A phenylalanine on one of the target's helices lay at the centre of the binding site, among tyrosines and other nonpolar residues. The target was a putative antitoxin of the TIGR02293 family from Reichenbachiella, possibly a single domain of it, and the binder was a 64-residue minibinder. All complexes described here were modelled, and every binding outcome is a prediction drawn from those models, not a measurement.

Target sequence: MNSRTWFNKRNISFNYANYFVHLCMAYKTSEILNLIHDPAIRYQKAHEGITKLDFLAVVSMTGMNLKEFSNLLPVTRRTLEKVKDKELINASVSDRILQIAALYQYGEEVLGSIPAFQSWLKSDLLALANKKPYDFLSNSTGLSLVEDLLGRIEHGVYS

Starting binder: PSMKQKLEMTGDMIQDVVDENPDIDDADEKAEMVRQRLAASPDFTPRDVRSLTRRALRFLRAMQ

Here is the predicted structure of the unmutated complex.
């Protein structure tokens, strides 16, 4: 085994070439994103764990970068990079990723587009004592709070 | 080359730029390096260069 082969294997964290092609060839988000609006399916997929490609599809759908999205998770970006392409992300982290994905899909439905939802997430709301909904996305309680706010908008209880 | 082959070639250029420049974090700078490689290749029309560079930039920003 020559030293070039050894260093290549140790120094490659993401397969950028494969991920670029995969994300470009998929007009729609990954199959998992088409199914996660159903809470029972979301629970099952979180329990099984999701792949890194599924995770990257979620990141792409939200319009965040890996640094921003990883800040919402109980693990570092480096920890996620170390997951092999054929391995599943652990259930706890997968559950959080899918919760965020489901919230973004709901926000898109209620507010009309992902950019509109992102803009709303970053706005100061009187209902939150002039805090941003975005500041609540780092745990399950906060995600439920933001989901409830979207429900009020959707059903006309906006006051 | 087909659209799929052009995407695969662009993905390889992205990988090379990232691997060759571990100290560069800026997505726009890396995307410009990808654009230069695309523009230097006879396999890509000017329209291809614009379109694939835009896709590469979006991808590189997401991977930051």
């Amino acid at each position: 085994m020559n030293s070039r082969t050894w260093f290549n294997k140790r120094n490659i964290s993401f397969n950028y070439a494969n991920y670029f092609v995969h994300l470009c060839m998929a007009y729609k988000t990954s199959e998992i994103l088409n199914l996660i609006h159903d809470p029972a399916i979301r629970y099952q997929k979180a329990h099984e764990g999701i792949t890194k490609l599924d995770f990257l599809a979620v990141v792409s759908m939200t319009g965040m970068n890996l640094k921003e999205f990883s800040n919402l998770l109980p693990v570092t970006r480096r920890t996620l990079e170390k997951v092999k392409d054929k391995e599943l992300i652990n259930a706890s982290v997968s559950d959080r990723i899918l919760q965020i994905a489901a919230l973004y899909q709901y926000g898109e439905e209620v507010l009309g587009s992902i950019p509109a939802f992102q803009s709303w997430l970053k706005s100061d709301l009187l209902a939150l004592a002039n805090k941003k909904p975005y500041d609540f996305l780092s745990n399950s309680t906060g995600l439920s709070l933001v989901e409830d706010l979207l429900g009020r908008i959707e059903h006309g209880v906006y006051s | 080359p087909s659209m799929k082959q052009k995407l695969e070639m662009t993905g390889d250029m992205i990988q090379d730029v990232v691997d060759e420049n571990p100290d560069i974090d800026d997505a726009d700078e890396k995307a410009e390096m990808v654009r230069q490689r695309l523009a230097a290749s006879p396999d890509f029309t000017p329209r291809d260069v614009r379109s694939l560079t835009r896709r590469a930039l979006r991808f590189l920003r997401a991977m930051q």

The binder's first and third helices flanked that phenylalanine, target Phe20, while its C-terminus made backbone hydrogen bonds with target Leu66 and Lys67. Each variant carried mutations in the binder and was compared with the current lead, initially the starting design.

## Variant 1: Thr10Met

Thr10, in the binder's first helix, rested against target Phe20. With methionine there, predicted affinity fell sharply, and the model could not place the binder reliably. The longer side chain may have had too little room beside the ring.

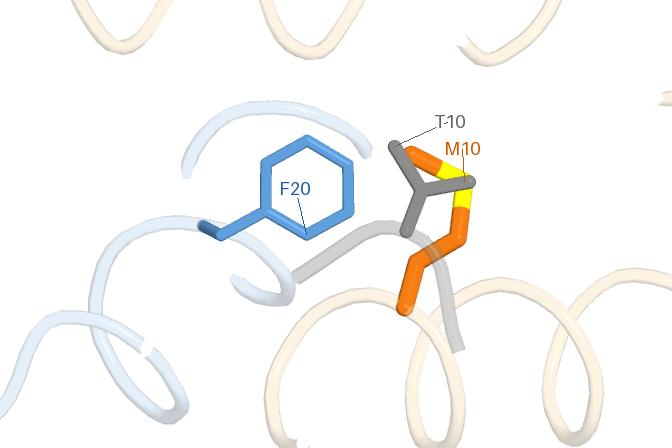
Thr10Met beside target Phe20, with the old side chain in gray, the new one in orange and the target in blue. In every panel, a dashed line is a polar contact in that particular model; some don't hold up in repeat predictions, and the text doesn't count them.

## Variant 2: Leu7Phe/Arg55Tyr/Phe59Tyr

Binder Leu7 touched target Phe20, Cys24 and Met25. In the third helix, Arg55 lay against target Phe20 and Cys24, and Phe59 against Tyr16, Tyr19, Phe20 and Leu23. The combination was predicted to be severely damaging and gave no dependable complex. Crowding or a buried hydroxyl could have been responsible, but no mutation could be singled out.

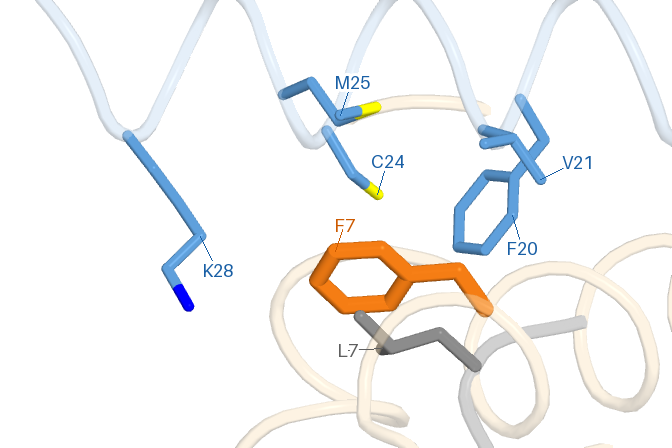
Leu7Phe with target Phe20, Val21, Cys24, Met25 and Lys28.

## Variant 3: Glu8Pro/Gly11Ala/Arg55Leu

Binder Glu8 contacted target Val21, Gly11 grazed Ala17 and Phe20, and Arg55 met Phe20 and Cys24. Changing all three was predicted to impair binding greatly, and the binding mode became uncertain. Proline lacks the amide hydrogen a helix needs, making it a plausible cause, though the other mutations may have contributed.

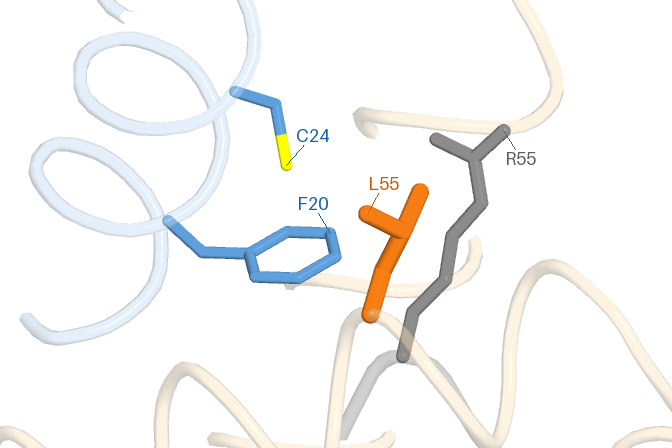
Arg55Leu near target Phe20 and Cys24.

## Variant 4: Leu7Phe/Ala62Met/Met63Val

Binder Leu7 sat against target Phe20, Cys24 and Met25, while Ala62 offered only a backbone hydrogen bond to Leu66. Binder Met63 touched target Phe14, Tyr16 and Leu66, and its backbone bonded to Arg77. Predicted affinity rose, and this variant became the current lead.

Met62 kept the backbone bond and reached target Leu23, Val59 and Ser60. Phe7 retained target Cys24 and Met25, and Val63 retained its predecessor's partners except Phe14. Filling a largely nonpolar patch beyond alanine's reach was a likely benefit, although the mutations were not separated here.

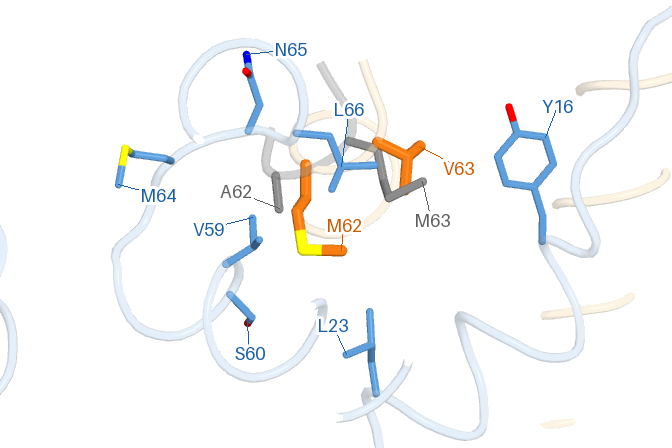
Ala62Met and Met63Val among target Tyr16, Leu23, Val59, Ser60 and Leu66.

## Variant 5: Phe59Leu

Binder Phe59 nestled among target Tyr16, Tyr19, Phe20 and Leu23. Leucine in its place was predicted to impair binding. It touched the same residues, but binder Met62 lost target Leu23, and added contacts from binder Leu52, Arg55 and Leu60 did not compensate. A flat ring probably fitted this aromatic pocket more closely than a smaller, branched chain.

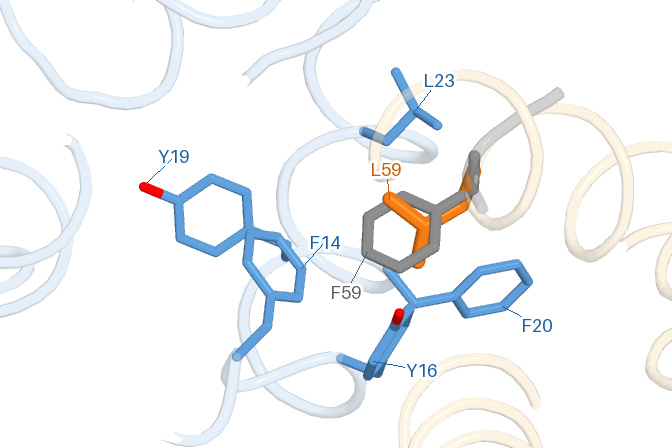
Phe59Leu amid target Phe14, Tyr16, Tyr19, Phe20 and Leu23.

## Variant 6: Glu8Ile/Pro22Asn/Phe59Ile

Binder Glu8 leaned on target Val21, Pro22 lay in a loop without lasting target contact, and Phe59 occupied the aromatic pocket. Predicted affinity fell. Ile8 only brushed target Val21, and Asn22 stayed off the interface. Ile59 kept the pocket contacts, but binder Met62 again lost target Leu23. The resemblance to Phe59Leu suggested the missing ring as one cause.

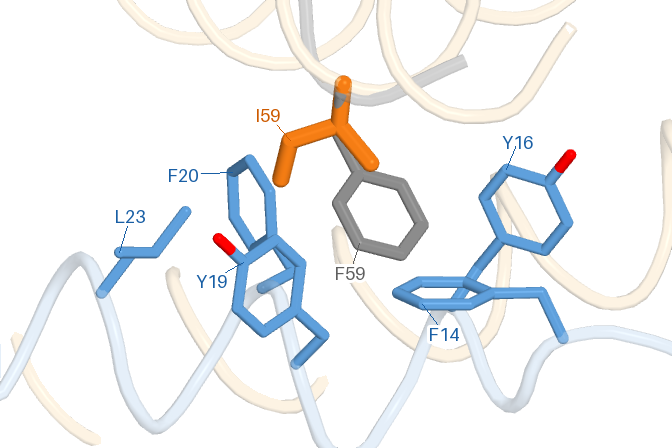
Phe59Ile amid target Phe14, Tyr16, Tyr19, Phe20 and Leu23.

## Variant 7: Arg61Leu

Arg61, in the binder's third helix, had only glancing contact with target Asn65. The mutation was predicted to be damaging. Leu61 was equally peripheral, and a close approach between the positive charges of binder Arg55 and target Lys28 disappeared, so the contacts did not explain the result.

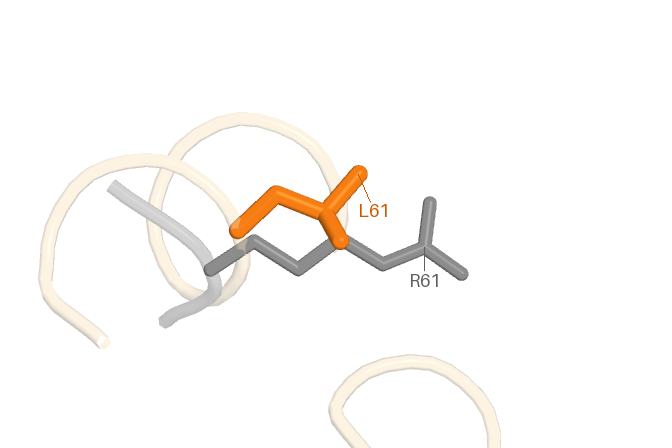
Arg61Leu, with no target residue near enough to be drawn.

## Variant 8: Phe59Met

This mutation replaced the binder's ring between target Tyr16, Tyr19, Phe20 and Leu23 with a flexible chain. Predicted affinity dropped steeply, and no trustworthy arrangement of the complex emerged. Taken with leucine and isoleucine, the result suggested that the pocket needed phenylalanine's rigid shape as well as its hydrophobicity.

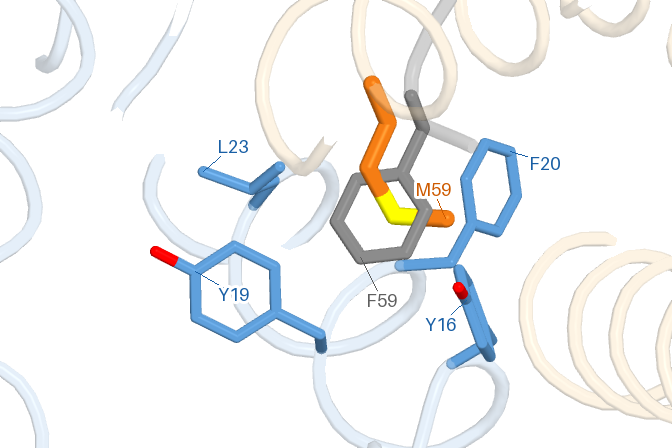
Phe59Met with target Tyr16, Tyr19, Phe20 and Leu23.

## Variant 9: Lys4Leu/Gln15Glu

Binder Lys4 had no stable target partner, whereas Gln15 touched target Tyr16 and hydrogen-bonded to the backbone of Tyr16 and Ala17. The pair was predicted to be advantageous and was carried forward in the current lead.

Leu4 reached target Met25, and Glu15 kept the bond to Ala17. Binder Arg55 also no longer sat close to target Lys28. A carboxylate suits the free backbone amides at the start of a helix, and leucine suits a methionine neighbour, so either mutation could have helped.

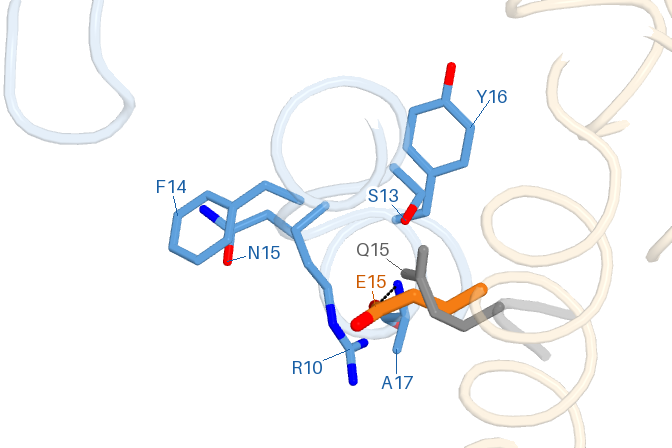
Gln15Glu beside target Ser13, Asn15, Tyr16 and Ala17.

## Variant 10: Val63Met

Binder Val63 contacted target Tyr16 and Leu66, with a backbone bond to Arg77. Restoring the original methionine was predicted to improve binding greatly, and this variant became the current lead.

Met63 had the same partners, and binder Glu15 gained packing against target Tyr16. Those small differences hardly explained the size of the effect. Methionine may have filled the space better, and it favors helices more than β-branched valine does. Variant 4 had therefore probably advanced despite its valine.

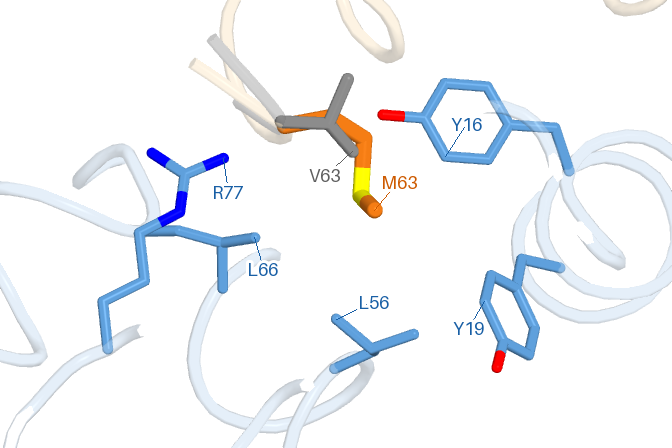
Val63Met with target Tyr16, Tyr19, Leu56, Leu66 and Arg77.

## Variant 11: Phe7Leu/Met62Leu/Met63Leu

Binder Phe7 covered target Cys24 and Met25, Met62 reached Leu23, Val59 and Ser60, and Met63 lay against Tyr16 and Leu66. With leucine at all three positions, predicted affinity fell.

Leu7 exchanged target Met25 for Phe20, Leu62 lost Leu23, and Leu63 kept the same partners. Binder Asp12 gained a salt bridge to target Arg4, but Val18 and Asp19 lost target Ser13. Leucine's shorter reach may have mattered, though the responsible position was unresolved here.

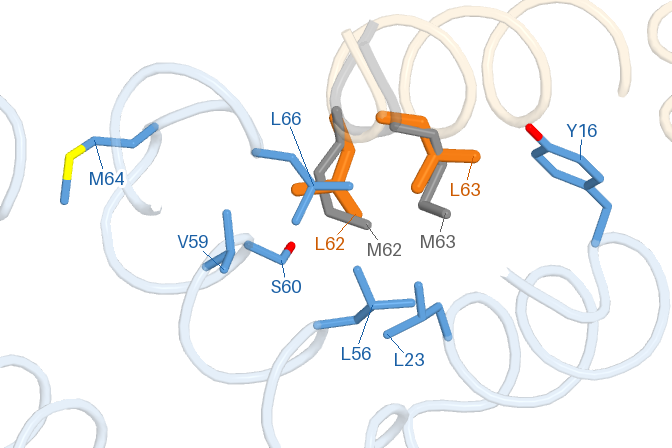
Met62Leu and Met63Leu among target Tyr16, Leu23, Val59, Ser60 and Leu66.

## Variant 12: Arg55Ile/Ala56Trp

Binder Arg55 lay against target Phe20, which Ala56 just skimmed. These mutations were predicted to be highly damaging, leaving no credible bound structure. Tryptophan may have been too bulky for a space that held only a methyl group, but the loss of arginine could also have counted.

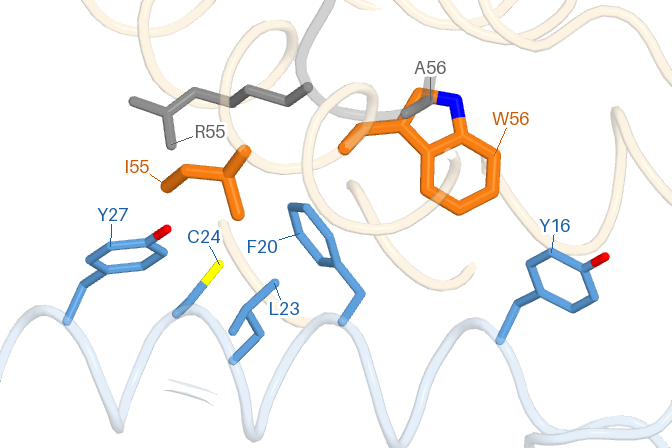
Arg55Ile and Ala56Trp near target Tyr16, Phe20, Leu23, Cys24 and Tyr27.

## Variant 13: Met62Leu

Binder Met62 touched target Leu23, Val59 and Ser60 and shared a backbone bond with Leu66. On its own, the change to leucine was predicted to impair binding. Leu62 kept everything except target Leu23, while binder Arg58 lost its hydrogen bond to the backbone of target Ser60 and the first helix shed contacts with target Tyr16 and Ser13. Methionine's length seemed necessary to span the patch.

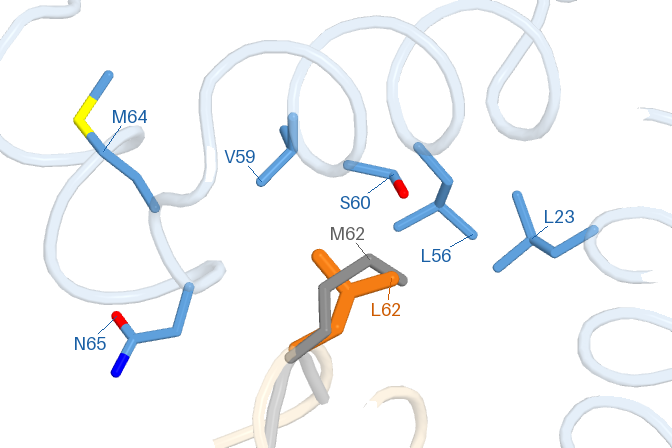
Met62Leu with target Leu23, Leu56, Val59 and Ser60.

## Variant 14: Asp12Asn

Binder Asp12 sat at the rim of the interface, scarcely meeting target Ala17. The mutation was predicted to be tolerated, with essentially no change, and the current lead was retained. Asn12 was similarly marginal, and binder Arg55 picked up target Cys24. The charge at this position apparently mattered little.

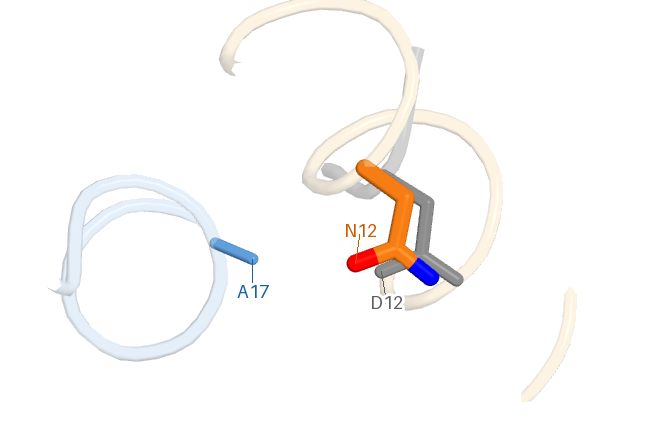
Asp12Asn near target Ala17.

## Variant 15: Leu4Phe/Arg55Asn/Gln64Asn

In the current lead, binder Leu4 only grazed target Val21, and Arg55 rested on Phe20. The binder's terminal Gln64 bonded through its backbone to target Lys67 and Arg77. Predicted affinity fell substantially.

Phe4 packed against target Val21 and Met25, and Asn55 against Phe20 and Cys24, but Asn64 lost the bond to Lys67. A loosened terminus or a short polar residue beside the target's ring may have outweighed the added packing.

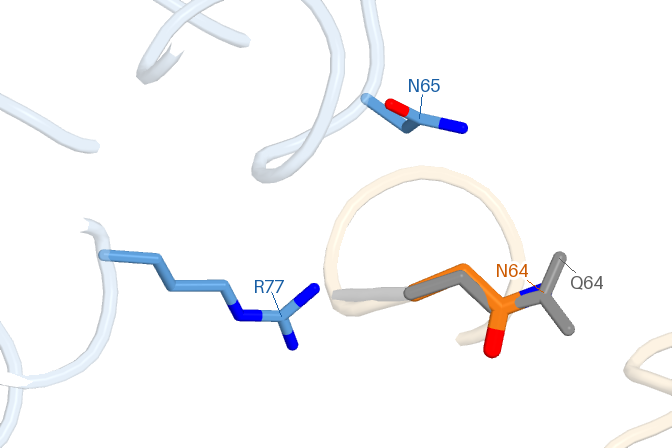
Gln64Asn with target Asn65 and Arg77.

## Variant 16: Phe59Arg/Met63Leu

Binder Phe59 filled the aromatic pocket, and Met63 lay alongside it against target Tyr16 and Leu66. The pair was predicted to impair binding severely, and the binder's position could not be established. Since Leu63 had still allowed a defined complex in variant 11, a charge in the nonpolar pocket was the likelier cause.

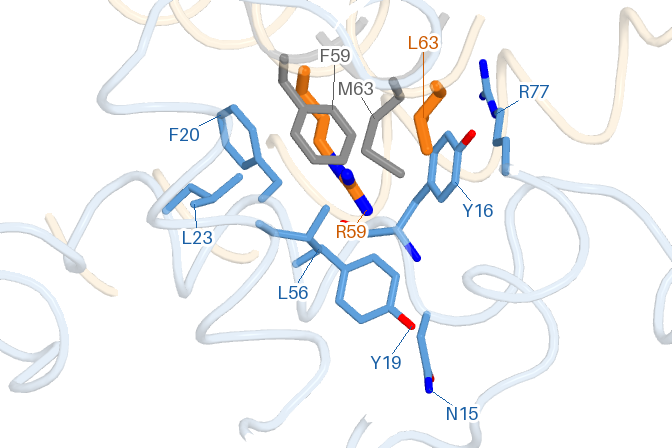
Phe59Arg and Met63Leu, overlaid on the current lead's pose, with target Tyr16, Tyr19, Phe20, Leu23 and Arg77.

## Variant 17: Arg55Lys/Met62Leu

Binder Arg55 contacted target Phe20, and Met62 spanned Leu23, Val59 and Ser60. Predicted affinity declined. Lys55 kept target Phe20 and added Cys24, but Leu62 again fell short of Leu23, and binder Val18 and Asp19 lost target Ser13. Met62Leu alone had a similar outcome, so lysine offered no rescue and its own effect remained unclear.

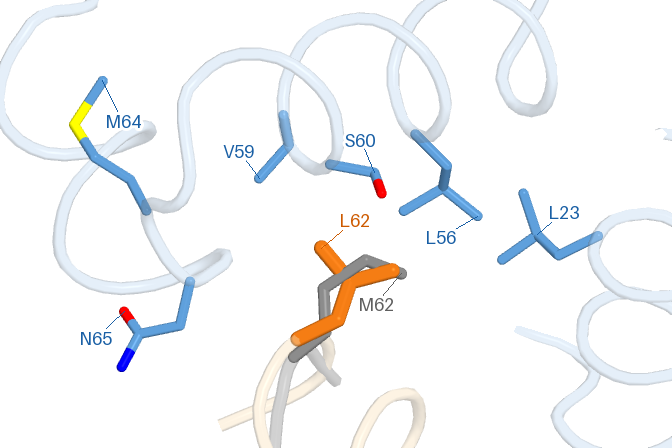
Met62Leu beside target Leu23, Leu56, Val59 and Ser60.

## The final design and what the target favored

Variant 10 was the best design overall, with a confidently modelled interface and much higher predicted affinity than the start. Its net mutations were Lys4Leu/Leu7Phe/Gln15Glu/Ala62Met.

Final binder: PSMLQKFEMTGDMIEDVVDENPDIDDADEKAEMVRQRLAASPDFTPRDVRSLTRRALRFLRMMQ

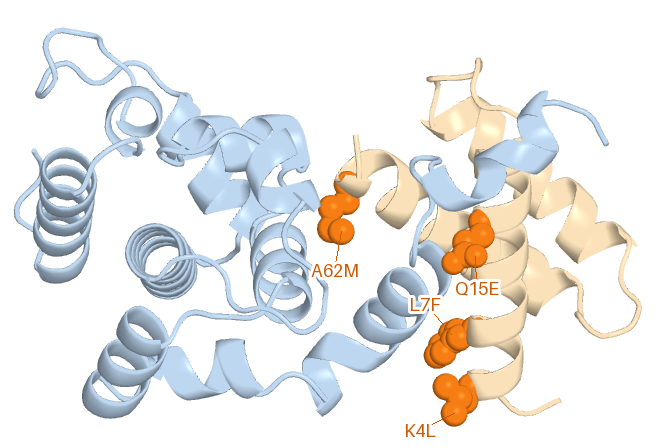
The whole final complex, with the target in pale blue, the binder in pale orange and side chains that differ from the start as orange spheres.

The predictions favored a closely fitted nonpolar core on the binder's third helix. Position 59 called for phenylalanine among target Tyr16, Tyr19, Phe20 and Leu23. Methionine was preferred at 62, where it reached target Leu23, Val59 and Ser60, and at 63, against Tyr16 and Leu66. Backbone bonds from binder residues 62 to 64 to target Leu66, Lys67 and Arg77 completed this end of the interface.

On the first helix, the favored design kept a small threonine at 10 beside target Phe20. It also had Leu4, Phe7 against target Cys24 and Met25, and Glu15 bonded to the backbone of Tyr16 and Ala17, although none of these was tested alone. Binder position 12 accepted either aspartate or asparagine.

The predictions argued against aliphatic replacements for binder Phe59, leucine at 61 or 62, valine at 63 and methionine at 10. Proline in the first helix, tryptophan at 56, arginine at 59 and every replacement of Arg55 appeared only in unfavorable combinations, so they warranted caution without being individually ruled out.